The target is an SMI1 / KNR4 family (SUKH-1) protein from Bacteroidota.

Target sequence: MEELEEILLRLDFKKRNEKPKKTIEEIETLIKFQLPLDYKKFLENYMCFEGSVGKEYIQLWSLEELIETNINYGILDNLTKTIGIGGNGSNEFIAIELTEEHVYRIVLSPFIDLDKQYHIEIGTSFTDFLTRLETGKEWFENETE

Starting minibinder sequence: LSRFMRLLLKVFPKHKIAEPAFENFAKQFSAWLRSRGIDPDDLDLEEIDAKFSEFKKDLIASR

Structure prediction before any mutation:
Amino acid sequence: MEELEEILLRLDFKKRNEKPKKTIEEIETLIKFQLPLDYKKFLENYMCFEGSVGKEYIQLWSLEELIETNINYGILDNLTKTIGIGGNGSNEFIAIELTEEHVYRIVLSPFIDLDKQYHIEIGTSFTDFLTRLETGKEWFENETE
Amino acid sequence: LSRFMRLLLKVFPKHKIAEPAFENFAKQFSAWLRSRGIDPDDLDLEEIDAKFSEFKKDLIASR
Repeated sequence: MEELEEILLRLDFKKRNEKPKKTIEEIETLIKFQLPLDYKKFLENYMCFEGSVGKEYIQLWSLEELIETNINYGILDNLTKTIGIGGNGSNEFIAIELTEEHVYRIVLSPFIDLDKQYHIEIGTSFTDFLTRLETGKEWFENETE
Repeated sequence: LSRFMRLLLKVFPKHKIAEPAFENFAKQFSAWLRSRGIDPDDLDLEEIDAKFSEFKKDLIASR
């Protein structure tokens, strides 16, 4: 938690002045699994984010946007134990996935085909995801030189 | 709304493409077709569906 807060401050995330207009309970009831604690801290205390982190561009949706966005992009209808949390500004969305082992991971998933087989792990937690980006990790490996 | 786009709208639900992503992938798919010498307006519904399946495979494989 302290580590996440330091990262969010360095990245100039905008803090909320007021309570969020939706609750975590509403979201967890709809998606039928609990969100990880560090991500809940972000949702409750910060606004949406859009910008570069290291070498990549990200969008992170606010608590108020989560339900509508996940419905509108078909994420809840087509993927189990997965909630979209943002995008890369291009062809991919960022999501939290609860694995069969009951462990969270952060994944990059293609909007063009909603299928868990195409998920790429980009973090083991919300905090780790931001740390990897901040240290210069890229979405895709460069396979040619 | 062009003929190509009207037909593509009938293809997207089969491929699980949600409406908010439609314009972005329609633009990319159209460009992909033209790069292969194919005019999108020359394709019928079955051809669009088959070519879109090819496009999806290429897009995912390029990741």

All structures, and every gain or loss in binding, were computed rather than measured.

## Variant 1: positions 24 and 60

If the binder was edited by Asn24 to Phe and Ile60 to Val, it was predicted to bind far less strongly. Asn24 had hydrogen-bonded to target Asn91, and binder Ile60 had rested against target Ile112, Asp113 and Tyr118. The variant could not be placed reliably. Phenylalanine cannot make that bond and valine is shorter, so either edit may have hurt.

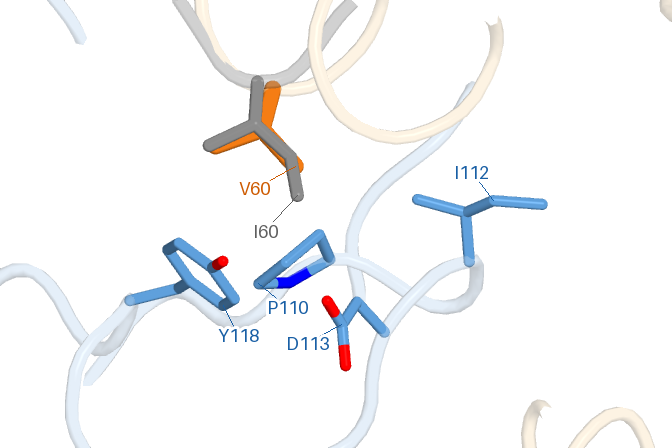
Ile60 to Val near target Pro110, Ile112, Asp113 and Tyr118, with the old side chain gray, the new one orange and target residues blue. Each close-up shows one of several predicted models, with close polar atoms joined by dashes; some don't hold up in repeat predictions, and the text doesn't count them.

## Variant 2: positions 52 and 56

The binder with Phe52 to Leu and Lys56 to Arg was expected to bind far less avidly than the running best, still the starting design. Both original residues had touched target Ile112, and the lysine had formed a salt bridge with target Asp113. No dependable complex emerged, although both edits were chemically conservative.

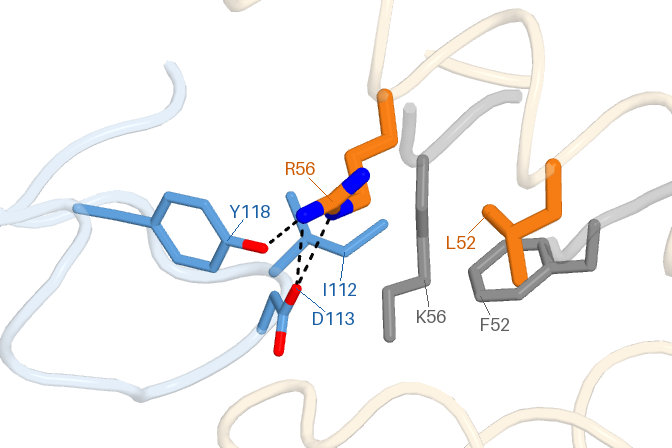
Lys56 to Arg and Phe52 to Leu near target Ile112, Asp113 and Tyr118.

## Variant 3: positions 55, 56 and 60

The bottom line on Phe55 to Trp, Lys56 to Leu and Ile60 to Phe was much poorer predicted binding. Phe55 had only grazed target Ile112, and the new contacts were uncertain. Larger rings may have crowded this patch, while leucine could not pair with the charge of target Asp113.

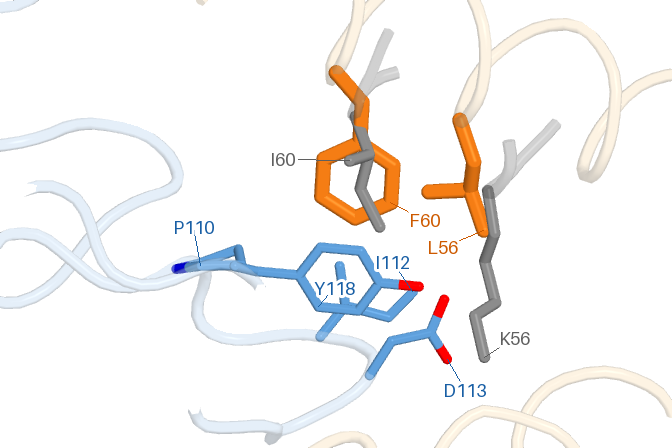
Ile60 to Phe and Lys56 to Leu near target Ile112, Asp113 and Tyr118.

## Variant 4: positions 20 and 60

According to the prediction, Pro20 to Val with Ile60 to Phe made the binder far worse at holding the target. Binder Pro20 had lain against target Asn72 and Tyr73, and the variant had no trustworthy placement. Losing proline's rigidity or adding bulk at position 60 could each have disturbed the fit.

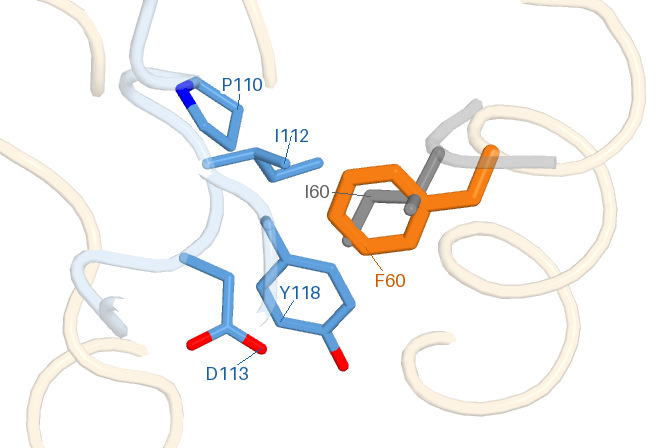
Ile60 to Phe near target Pro110, Ile112, Asp113 and Tyr118.

## Variant 5: positions 30 and 44

Edited by Ser30 to Thr and Asp44 to Thr, the binder was predicted to bind less strongly. Neither position steadily touched the target, before or after. Elsewhere, binder Lys16 and Ala18 gained backbone hydrogen bonds to target Leu114 and Phe111, respectively, while binder Arg63 lost its salt bridge with target Glu92. The effect was presumably indirect.

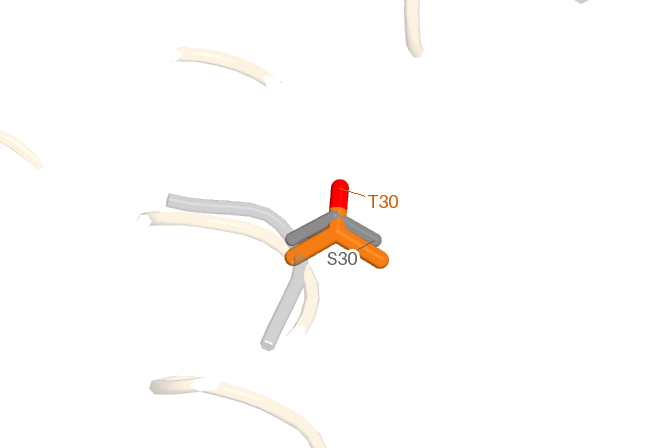
Ser30 to Thr, with no target residue close enough to draw.

## Variant 6: positions 16, 18 and 63

With Lys16 to Val, Ala18 to Glu and Arg63 to Lys, the binder was expected to bind much less avidly than the running best. Lys16 had skimmed target Asn78, and binder Ala18 had met target Tyr73. The arginine had paired with target Glu92, hydrogen-bonded to the backbone of target Tyr118 and lain across target Pro110, Ile120 and Phe140. No reliable complex emerged, but lysine lacks arginine's broad guanidinium group and may have been unable to do all this.

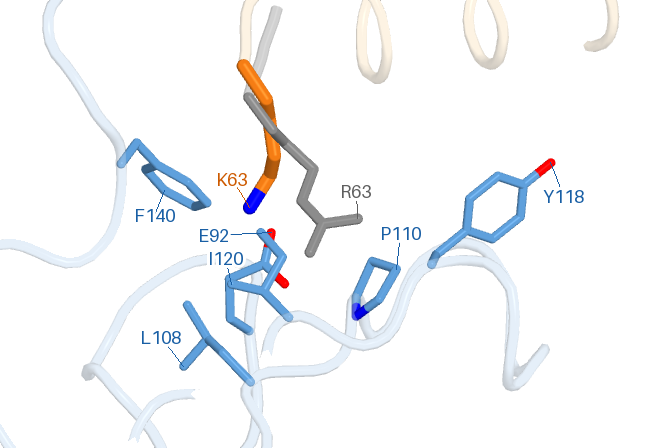
Arg63 to Lys, laid onto the earlier design's pose, near target Glu92, Tyr118 and Phe140.

## Variant 7: positions 18, 20 and 63

The computed verdict on Ala18 to Gly, Pro20 to Asp and Arg63 to Phe was far poorer binding. Binder Gly18 and Asp20 gained backbone hydrogen bonds to target Tyr73 and Asn72, respectively. The phenylalanine occupied the arginine's site and also reached target Leu108 and Ser109, but made neither the salt bridge nor the hydrogen bond. Broader packing may not have compensated for those losses.

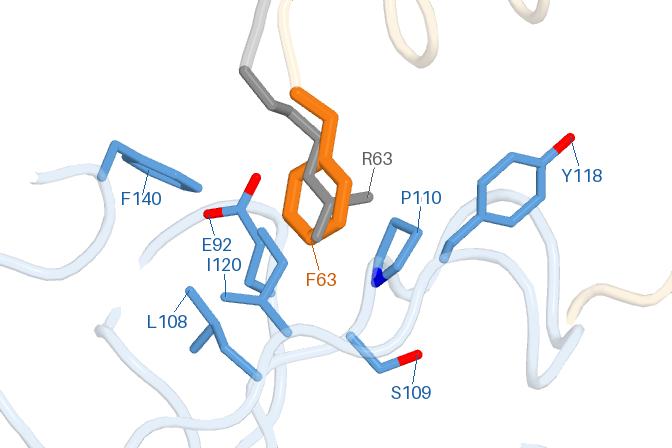
Arg63 to Phe near target Glu92, Leu108, Ser109 and Phe140.

## Variant 8: positions 55 and 56

In the prediction, Phe55 to Leu with Lys56 to Ala left the binder much worse at holding the target. Its placement was uncertain. Both side chains shrank beside target Ile112, probably covering less of it, and alanine offered no charge to target Asp113.

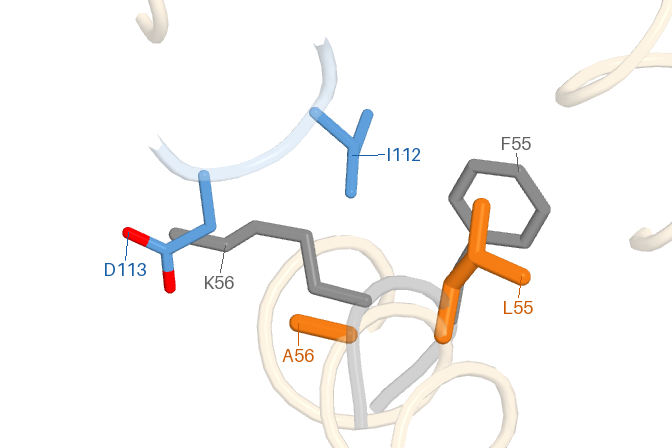
Lys56 to Ala and Phe55 to Leu, laid onto the earlier design's pose, near target Ile112 and Asp113.

## Variant 9: positions 8 and 21

Once edited by Leu8 to Ala and Ala21 to Val, the binder was predicted to bind more strongly. Ala21 had scarcely reached target Tyr73, whereas valine pressed against both target Tyr73 and Phe111. Position 8 stayed off the interface, so hydrophobic packing on these rings was the likelier cause, though it was not isolated. The gain came despite binder Arg63 losing its salt bridge. Both edits entered the running best.

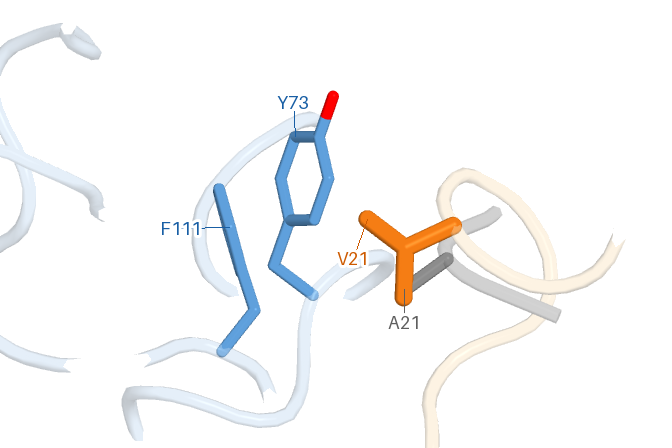
Ala21 to Val near target Tyr73 and Phe111.

## Variant 10: positions 10, 19 and 24

The binder carrying Lys10 to Pro, Glu19 to Ala and Asn24 to Ala was expected to bind far less avidly than the running best. Position 19 still brushed target Asn72, while position 24 lost its hydrogen bond to target Asn91. Binder Pro10 made no steady contact, but proline cannot donate a backbone hydrogen bond and may have disrupted the first helix.

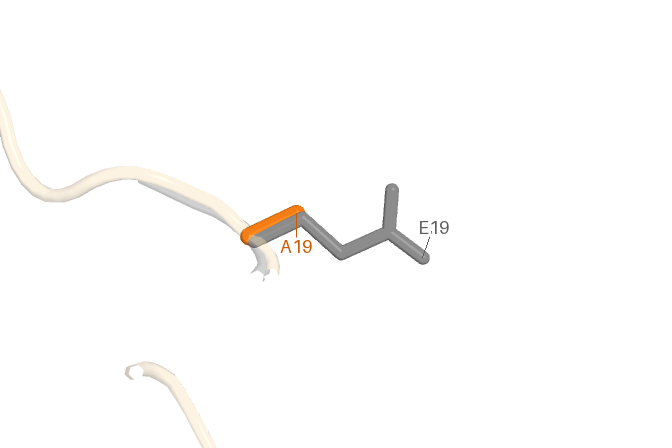
Glu19 to Ala, with no target residue near enough to draw.

## Variant 11: positions 22 and 39

The bottom line on Phe22 to Gln and Asp39 to Glu was improved predicted binding, and both were carried forward. Neither position held a steady target contact, before or after. Binder Arg63 regained its salt bridge with target Glu92, which may have helped, but the contacts did not reveal how the edits acted.

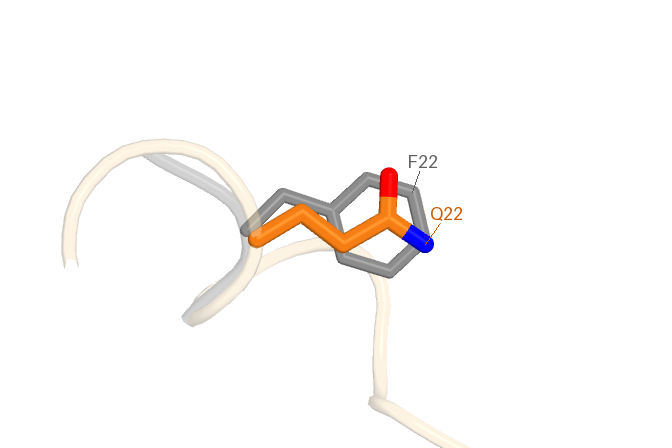
Phe22 to Gln, with no target residue within drawing range.

## Variant 12: positions 25, 56 and 63

According to the prediction, Phe25 to Arg, Lys56 to Tyr and Arg63 to Ile made the binder far worse at holding the target. Binder Phe25 had nestled against target Asn91, Phe111 and Ile112. Binder Lys56 had still touched target Ile112 and Asp113, by then without a salt bridge. No credible complex formed, perhaps because a charge entered a largely hydrophobic patch while position 63 lost its polar bonds.

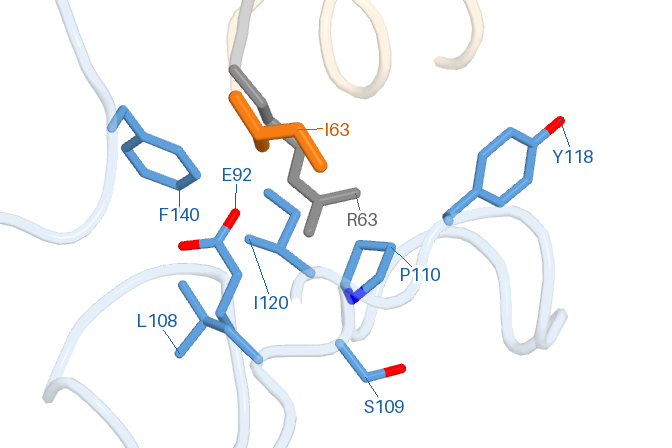
Arg63 to Ile, laid onto the earlier design's pose, near target Glu92, Pro110 and Phe140.

## Variant 13: positions 25 and 28

If edited by Phe25 to Ser and Gln28 to Leu, the binder was predicted to bind much less strongly. Serine only grazed target Ile112, giving up the ring's packing. Leucine lost glutamine's hydrogen bond to target Asn91, and binder Lys56 stopped packing against target Asp113. Any of these losses could have contributed.

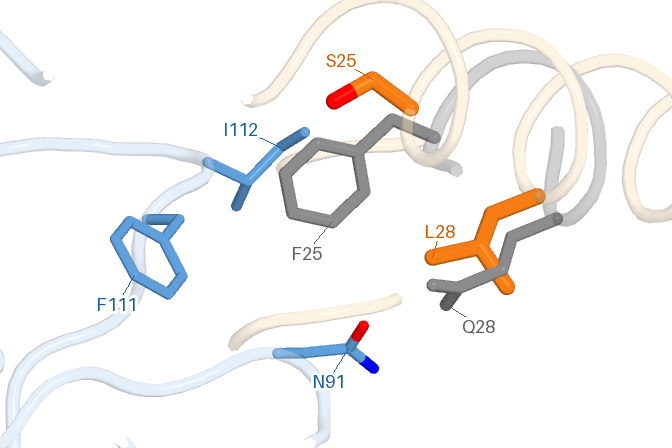
Phe25 to Ser and Gln28 to Leu near target Asn91, Phe111 and Ile112.

## Variant 14: positions 52 and 63

With Phe52 to Val and Arg63 to His, the binder was expected to bind far less avidly than the running best. The new contacts could not be determined. Valine was probably too short to replace the ring against target Ile112, and histidine, usually neutral, was an unlikely salt-bridge partner for target Glu92.

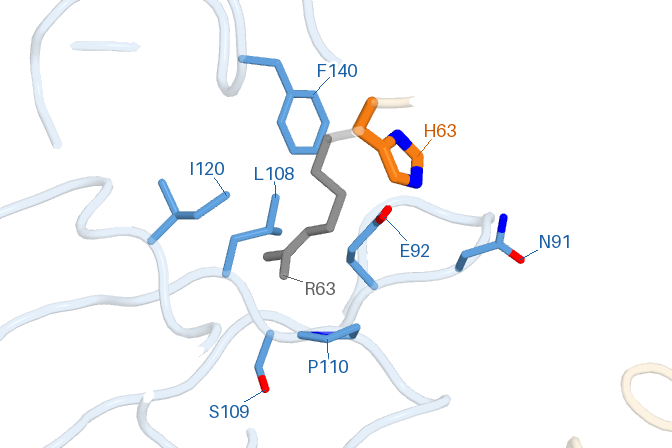
Arg63 to His near target Glu92, Pro110, Ile120 and Phe140.

## Variant 15: positions 13, 23 and 24

The computed verdict on Pro13 to Lys, Glu23 to Ala and Asn24 to Ala was improved binding, and all were kept. By then Asn24 had only brushed target Asn91, and none of the new side chains steadily met the target. Binder Arg63 added packing against target Glu92. Lysine and alanine favor helices, so a steadier fold was one possible cause. Asn24 to Ala had also appeared in variant 10, suggesting that its companions or context caused that decline.

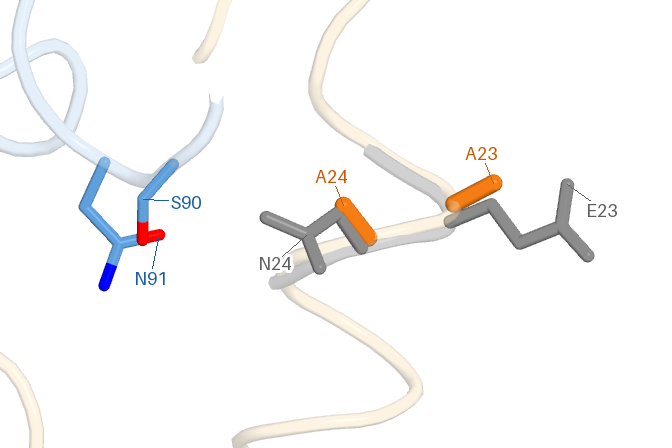
Asn24 to Ala and Glu23 to Ala near target Ser90 and Asn91.

## Variant 16: positions 20, 52 and 63

As modelled, Pro20 to Asn, Phe52 to Trp and Arg63 to Glu made the binder much worse at holding the target. Asparagine kept contact with target Tyr73 but lost target Asn72, while tryptophan still lay against target Ile112. Glutamate lost much of the arginine's packing and put a negative charge beside target Glu92, probably turning attraction into repulsion.

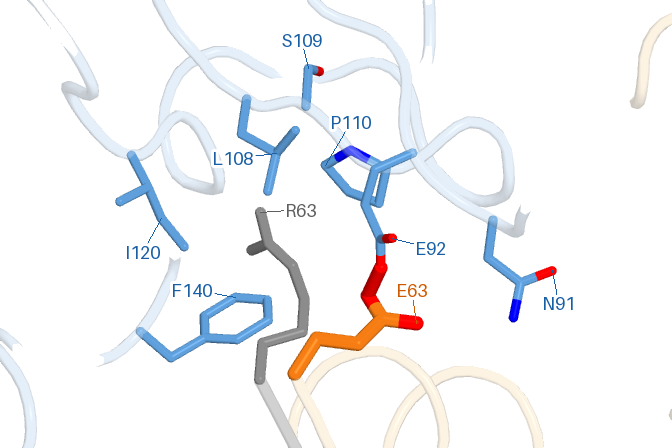
Arg63 to Glu near target Glu92, Pro110, Ile120 and Phe140.

## The final design and what the predictions favored

Variant 15 was the overall best, with far better predicted binding than the start. It carried Leu8 to Ala, Pro13 to Lys, Ala21 to Val, Phe22 to Gln, Glu23 to Ala, Asn24 to Ala and Asp39 to Glu.

Final sequence: LSRFMRLALKVFKKHKIAEPVQAAFAKQFSAWLRSRGIEPDDLDLEEIDAKFSEFKKDLIASR

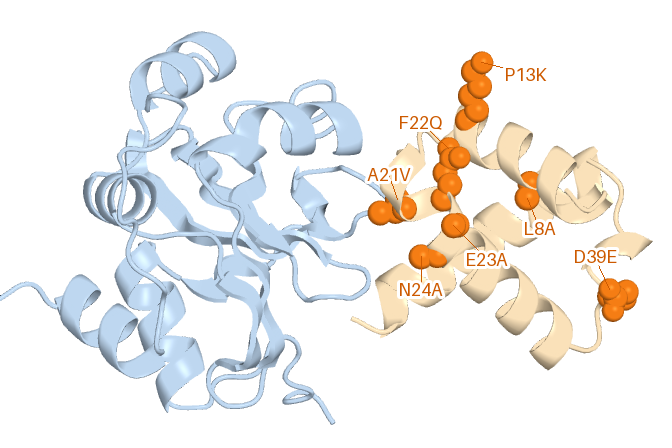
The final complex, with the target pale blue, the binder pale orange and side chains differing from the start as orange spheres.

The predictions favored a hydrophobic enclosure for target Ile112, built from binder Ile17, Phe25, Phe52, Leu59 and Ile60, with Lys56 alongside. They favored compact nonpolar residues, binder Ala18, Pro20 and Val21, against target Tyr73. Polar contacts came from binder Gln28, hydrogen-bonded to target Asn91, and binder Arg63, which combined packing and a backbone bond with a charge complementary to target Glu92.

Because edits always came in groups, individual preferences remained inferences. The predictions argued against replacing binder Arg63, Pro20 or Lys56, resizing positions 52 and 60, making position 25 polar or placing proline in the first helix.